# Greasy Grooves and Bare Backbone: Designing Against an ABC System Middle Component

Suppose a protein offers you two surfaces side by side. One is helical and largely greasy, and rewards side chains that fill space. The other is a set of loops with proline, lysine and arginine, where backbone groups may still want hydrogen-bonding partners. A small binder has to satisfy both at once, and each polar group it buries gives up water.

That was the problem posed by our target, the middle component of a three component ABC system from Xanthomonadaceae. The binder was an 84-residue helical minibinder. Every structure and every binding effect here was computed, not measured, and any of them could be wrong.

Target sequence: MVYNPSLGAYLLWCADRGYFSEVSEGMPIPLAYLVLPLALHWQSRKIGISTNKPSGLTMFAAKLGEHQEDLLAVHQRALALRELSLASISLACATRLMAIDPGAAKVLPLEANKLPKPSESIQKLGALCEKFGTWFARLPPEQVGSVLRIEF

Starting binder sequence: MSKEELIKYLEKFLKRNLPQLKELIEIGGGDQTEDEMDLFVILVISAFANSDPEFANAVYSGGDENIEIAKKVVRKQVEKELKQ

Predicted structure:
Amino acid sequence: MVYNPSLGAYLLWCADRGYFSEVSEGMPIPLAYLVLPLALHWQSRKIGISTNKPSGLTMFAAKLGEHQEDLLAVHQRALALRELSLASISLACATRLMAIDPGAAKVLPLEANKLPKPSESIQKLGALCEKFGTWFARLPPEQVGSVLRIEF
Amino acid sequence: MSKEELIKYLEKFLKRNLPQLKELIEIGGGDQTEDEMDLFVILVISAFANSDPEFANAVYSGGDENIEIAKKVVRKQVEKELKQ
């Protein structure tokens, strides 16, 4: 598998910004590992785009679970993409999009108002990840895992 | 600052900061598609702009034209380092 952490770094930053916008705290690191499995999967992406922000993670998971194998596969995808997620966090930190708070086990989104705009398609995917971040923030991290059928 | 002056400034900046650029290239991976390279380049520009106010002013004071010049200069240096 050839992996490219640049896209992952951008998407994780967007999700972290969404999380921060809801609770004024950085996203717990375990939740960062769920962003790419959802954003880089065609069906999860389609459902995420079509699910309004107020509807929340529970509605998203219910829609994803209409095809039971898609919801059950989220954990397997998170495991398969673990290296990509780690490299993406590392690149996001190295490029100062995020900072790790090791005491709290969270990633804090940094101001990157000088980031040149990526392509429109990448911006749309970033907006989806920002929405995922807002949804994660509305639930305790354990409940995010149970809703998405993830074992931490 | 003229376009020629901006290019020379950016080339000198990248040479001076080559170790930091090499670290980012190592983290960001090897060969990339055109679209992935585009994204990596804007991440590099953002990293330098957030850490160096002079770099930020040079790239952002002239609007989209200076940003596009910065993308080309940074990309050229990244491609050079990937061939080594």

The target's helices contributed S6, L7, Y10, L91, A94 and T95 to the site, and its loops N4, R96, L97 and the stretch from K114 to S119. The binder's helix 2 ran through the middle: L39 and L43 faced S6 and its neighbors, while I42 and I45 faced the prolines. Helix 1 placed L24 and I27 near L91 to T95, and Y60 on helix 3 sat over K114. This was our first baseline.

## The central helix and its neighbor

Here is the call for D38E, on helix 2: predicted binding was flat. Neither the old aspartate nor the new glutamate held a steady contact with the target. Both are acidic, so adding one carbon out there probably changed little. The baseline stayed as it was.

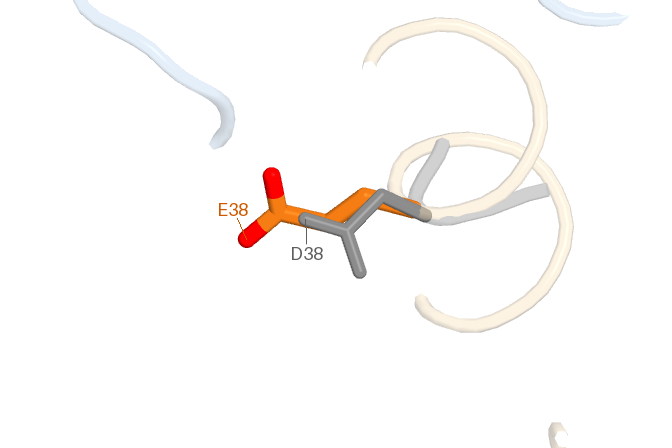
Close-up of D38E, with the old side chain in gray and the new one in orange; no target residue is close enough to be drawn. Dashes in these pictures mark polar contacts in a single prediction; the text follows the consensus of the predictions, so the two can differ.

Next, L24I on helix 1 and L43A on helix 2 were examined together. Predicted binding to the target was greatly diminished. L24 had rested against A94 and T95, and L43 against S6 and L97. The model could no longer place either new side chain with confidence. Shrinking L43 to alanine may have left a hole, but this pair alone could not say which mutation did the harm. The baseline was kept.

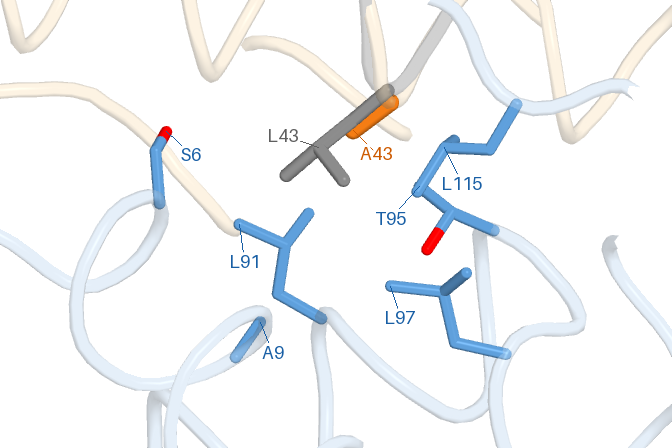
Close-up of L43A, with target residues including S6, L91, T95 and L97.

For the A47K variant, on helix 2, binding to the target probably improved. Alanine had touched T95, and so did lysine; elsewhere, the binder's Q32 picked up a contact with N4. Lysine's long carbon chain may have covered more surface than a methyl group could, though the contacts only hint at it. This design became the new baseline.

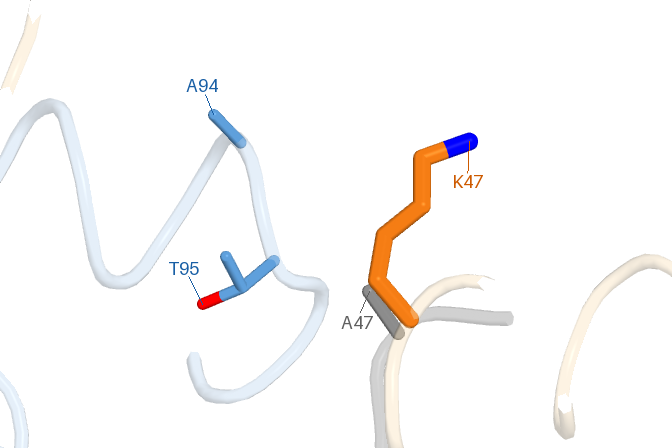
Close-up of A47K beside the target's A94 and T95.

Annotation for I45R, also on helix 2: predicted to be strongly affinity-reducing. I45 had nestled against P116, whereas R45 only grazed it. Nearby, S46 lost L115, Y60 lost its hydrogen bond to the backbone of K114, and I67 lost P116. A charged arginine was probably a poor substitute for a greasy side chain against proline. The baseline carried on without it.

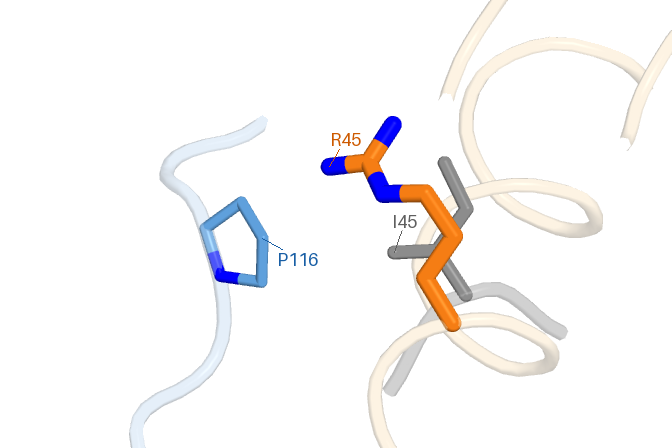
Close-up of I45R and the target's P116.

With L24I installed by itself, the binder was predicted to prove roughly equivalent. I24 made only light contact with L91, A94 and T95, and the backbone hydrogen bond from G28 to S6 disappeared. The two side chains are equally greasy and nearly the same size, which may be why the change was tolerated. It also shifted suspicion for the earlier paired loss toward L43A. The baseline did not change.

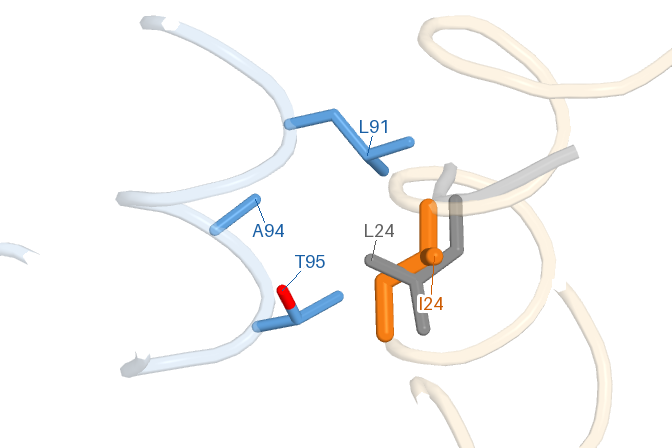
Close-up of L24I, with L91, A94 and T95 of the target.

Binding outlook for Q20R on helix 1 with S46Y on helix 2: likely neutral. Residue 20 had no steady contact before or after. Y46 reached much further than S46, touching L97, A112, K114 and L115 and hydrogen bonding to the backbone of E111, while K47 gained a hydrogen bond to the backbone of A94. Against that, L24 let go of A94 and T95, and L39 let go of I122. The gains and losses may have canceled. The baseline stood.

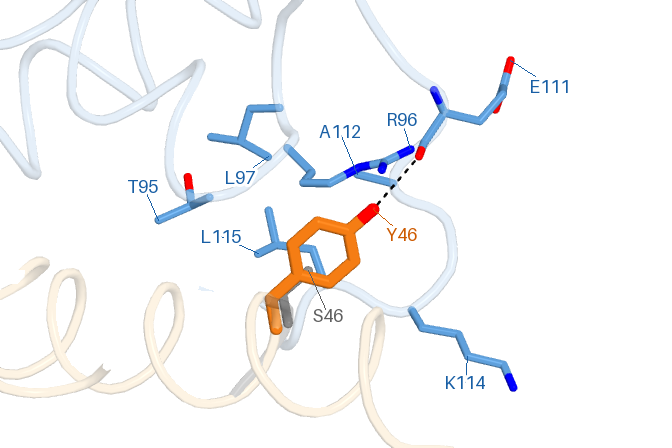
Close-up of S46Y, with target residues including L97, E111, A112, K114 and L115.

Here is the call for L39W, on helix 2: predicted binding was down, and by a lot. L39 had been surrounded by S6, L7, Y10, P118 and I122. The model found no trustworthy placement for the tryptophan. Both residues are greasy, so size is the likelier problem: the indole was perhaps too big for a space that leucine filled. We went back to the baseline.

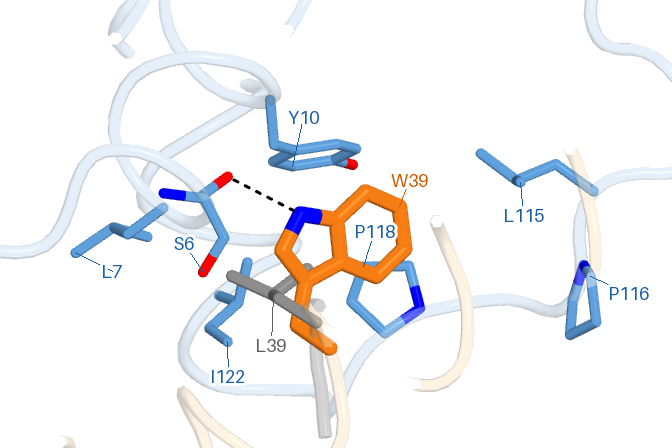
Close-up of L39W, with target residues including S6, L7, Y10, P118 and I122.

## The loop from T95 to K114

S46N was examined next, at the helix 2 position where tyrosine had just been tried. Predicted binding to the target was greatly enhanced by it. S46 had touched only L115. N46 kept that contact and added hydrogen bonds to the backbone of T95 and R96, while N50 settled against R96. Y60 lost its hydrogen bond to the backbone of K114. A polar amide that can pair with exposed backbone is a plausible reason for the gain. The mutation was carried forward into a new baseline.

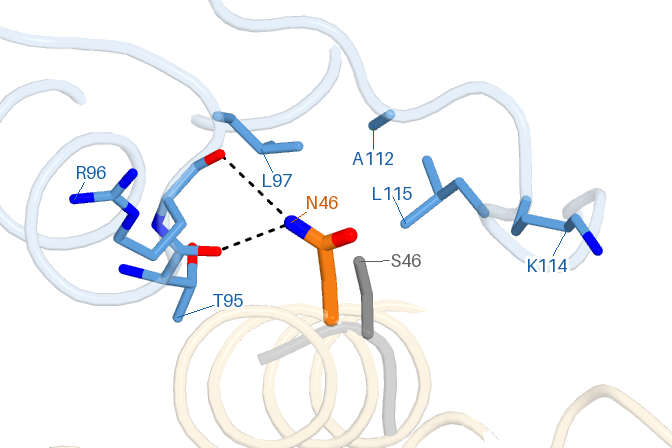
Close-up of S46N, with target residues including T95, R96, L97 and L115.

For the variant carrying F40L on helix 2 and Y60D on helix 3, binding to the target probably deteriorated badly. F40 had covered L91, but L40 only brushed S6. D60 stayed against K114 and even formed a salt bridge with it. That new charge pair evidently did not make up for whatever was lost, perhaps the aromatic bulk of one or both residues. The two mutations were not separated, and neither was kept.

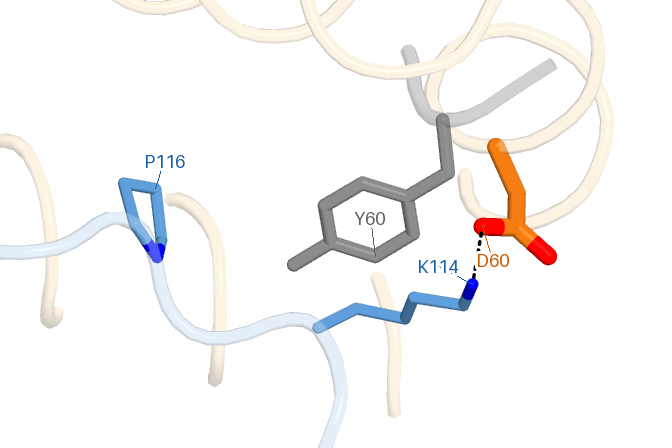
Close-up of Y60D, with K114 and P116 of the target.

Annotation for K47R with N50Q, both on helix 2: predicted affinity-neutral. R47 still lay against T95 and now also R96, which put two positive charges close together. Q50 kept R96 and added a hydrogen bond to the backbone of E111. That bond may have offset the charge repulsion, but the pair could not prove it. The baseline remained.

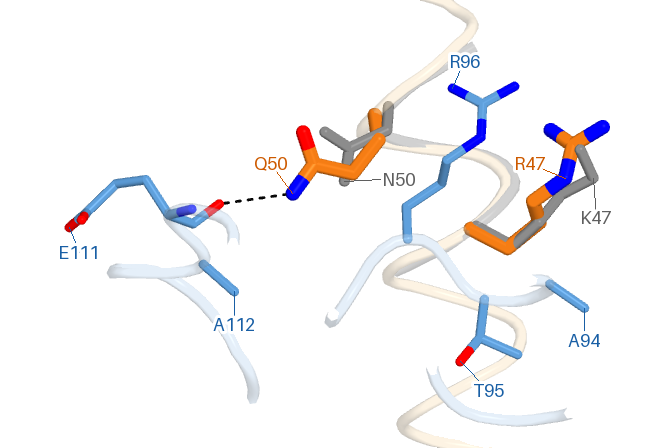
Close-up of K47R and N50Q, with target residues including T95, R96 and E111.

With Y60W installed on helix 3, the binder was predicted to prove equivalent. W60 held K114 and added P116. Meanwhile L39 lost P118, and N46 lost its hydrogen bond to the backbone of R96. One large aromatic had replaced another, which probably explains the small effect. The baseline kept its tyrosine.

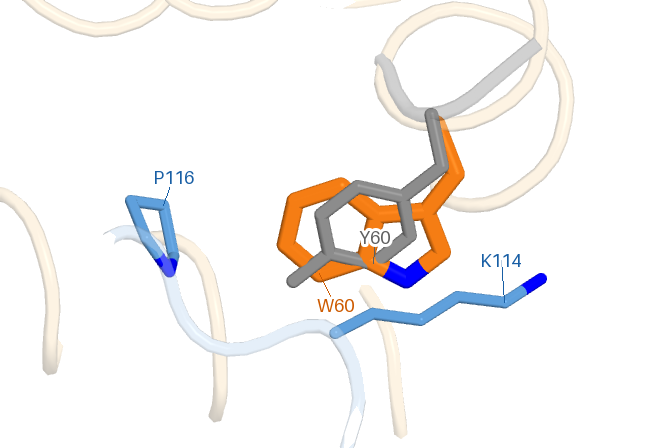
Close-up of Y60W, with the target's K114 and P116.

Binding outlook for K47N on helix 2 combined with Y60W: likely negative, and strongly so. N47 kept T95 and gained a hydrogen bond to R96, yet N46 lost its bond to the backbone of R96 and N50 lost its contact there. Since Y60W alone had made little difference, K47N, or its combination with the tryptophan, was the likelier culprit. Asparagine lacks lysine's long carbon chain, which may matter here. The baseline held.

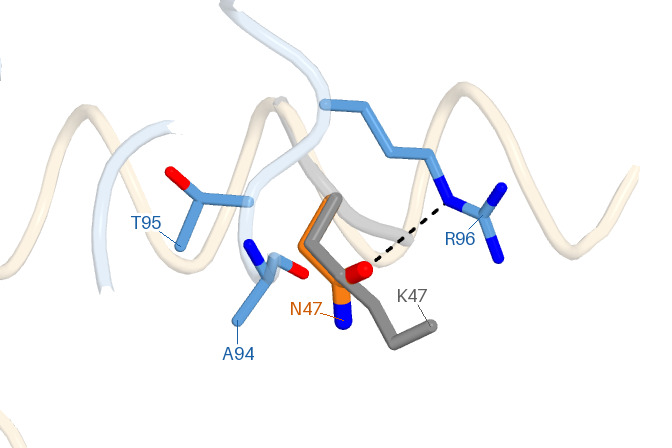
Close-up of K47N, with A94, T95 and R96 of the target.

## From L97 back to the target's first residues

Here is the call for D31E, in the loop after helix 1, with L43M on helix 2: predicted binding was flat. E31 brushed N4, where D31 had touched nothing steadily. M43 kept S6, L91, T95 and L97 and added A9 and Y10. Methionine is greasy and about as large as leucine, so it probably filled the same space. The baseline was unchanged.

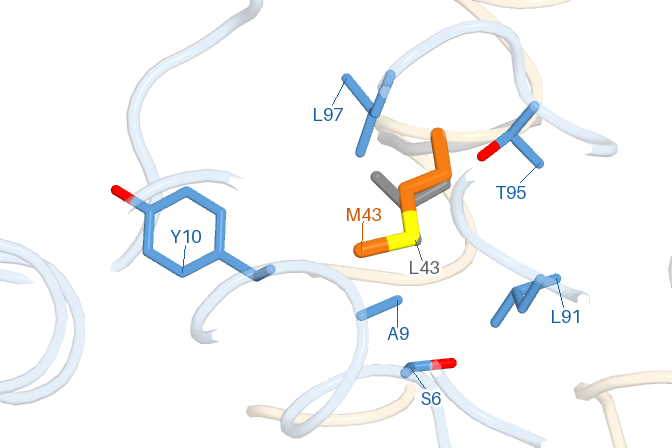
Close-up of L43M, with target residues including S6, Y10, L91 and L97.

N46L on helix 2 and Y60Q on helix 3 were examined together. Predicted binding to the target was greatly diminished. L46 gained greasy contacts with L97 and A112 and kept L115, but could not form N46's hydrogen bonds to the backbone of T95 and R96. Q60 still touched K114, without an aromatic ring. The lost hydrogen bonds are a reasonable suspect, though the loss belongs to the pair. Neither mutation was adopted.

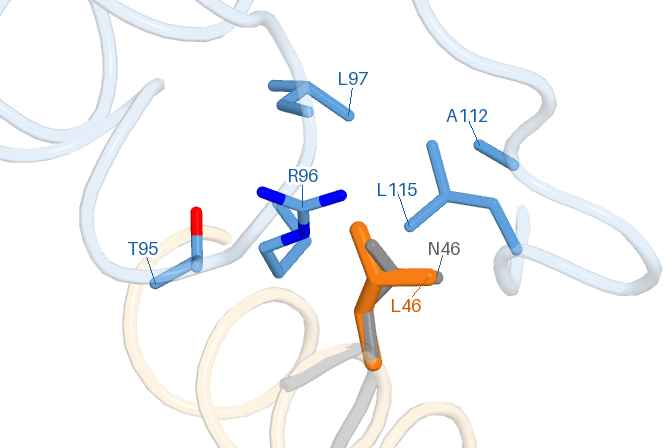
Close-up of N46L, with target residues including T95, R96, L97 and L115.

For the variant with I27L on helix 1 and E36I on helix 2, binding to the target probably improved. L27 kept its place on L91. I36 held N4 as E36 had, and reached L7 as well. D35 gained a hydrogen bond to S121, though it lost I122, while L24 lost T95 and L39 lost P118. Trading a charge for a greasy side chain beside L7 may have helped, but the two mutations were never split. Both went into the new baseline.

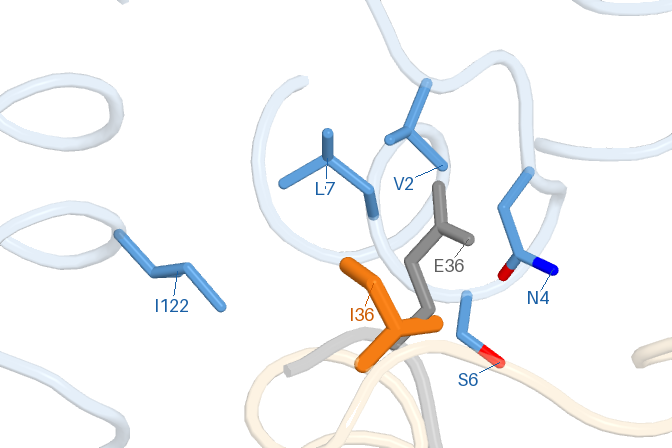
Close-up of E36I, with target residues including N4, S6 and L7.

Annotation for Q32E, in the loop between helices 1 and 2: predicted affinity-neutral. Q32 had only grazed N4. E32 moved onto M1 instead, and L24 regained T95. One marginal contact had replaced another, which may be why the added negative charge made little difference. The baseline stayed put.

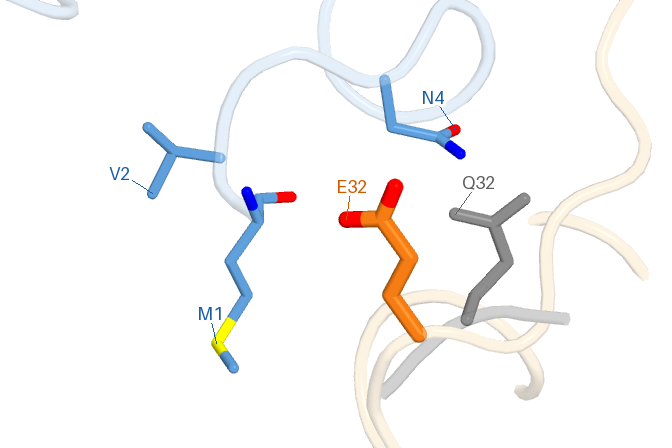
Close-up of Q32E, with M1, V2 and N4 of the target.

With L24Y installed on helix 1, the binder was predicted to prove inferior. Y24 still touched A94, and K47 gained R96, so the contacts do not explain the loss. Tyrosine's extra size or its hydroxyl may have suited this spot less well than a compact greasy side chain. The baseline kept L24.

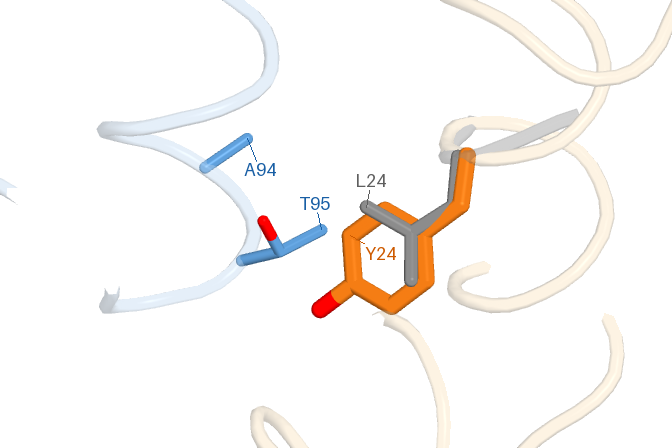
Close-up of L24Y, with the target's A94 and T95.

## The whole interface

The best design overall was therefore the one carrying A47K, S46N, I27L and E36I. Its predicted binding was far better than the start's, and the model was confident of its interface.

Final binder sequence: MSKEELIKYLEKFLKRNLPQLKELIELGGGDQTEDIMDLFVILVINKFANSDPEFANAVYSGGDENIEIAKKVVRKQVEKELKQ

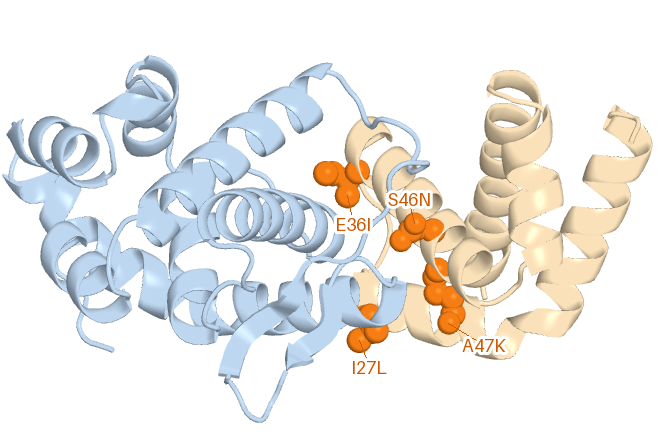
The whole final complex, with the target in pale blue, the binder in pale orange, and the side chains that differ from the start as orange spheres.

What does this target want from a binder? The predictions favor a greasy core on helix 2. Position 39 needs leucine among S6, L7, Y10 and I122, and tryptophan should be avoided there. Position 43 accepts leucine or, apparently, methionine, while alanine is suspect. Position 45 should stay greasy against P116, not charged.

At position 46 the predictions favor asparagine, hydrogen bonded to the backbone of T95 and R96. Tyrosine there gave no clear gain, and leucine came with a large loss, though alongside Y60Q. Position 47 suits a long side chain: lysine helped, arginine seemed tolerated, and asparagine is best avoided. Position 60 accepts tyrosine or tryptophan over K114; aspartate and glutamine appeared only in losing pairs.

On helix 1, position 24 favors leucine or isoleucine over tyrosine. Isoleucine at 36 and leucine at 27 are worth keeping together, since their separate shares are unknown. The broader lesson is that a new contact, even a salt bridge, did not guarantee better predicted binding. The predictions favor greasy side chains that fit the greasy surface, and polar ones where the target's backbone can answer them.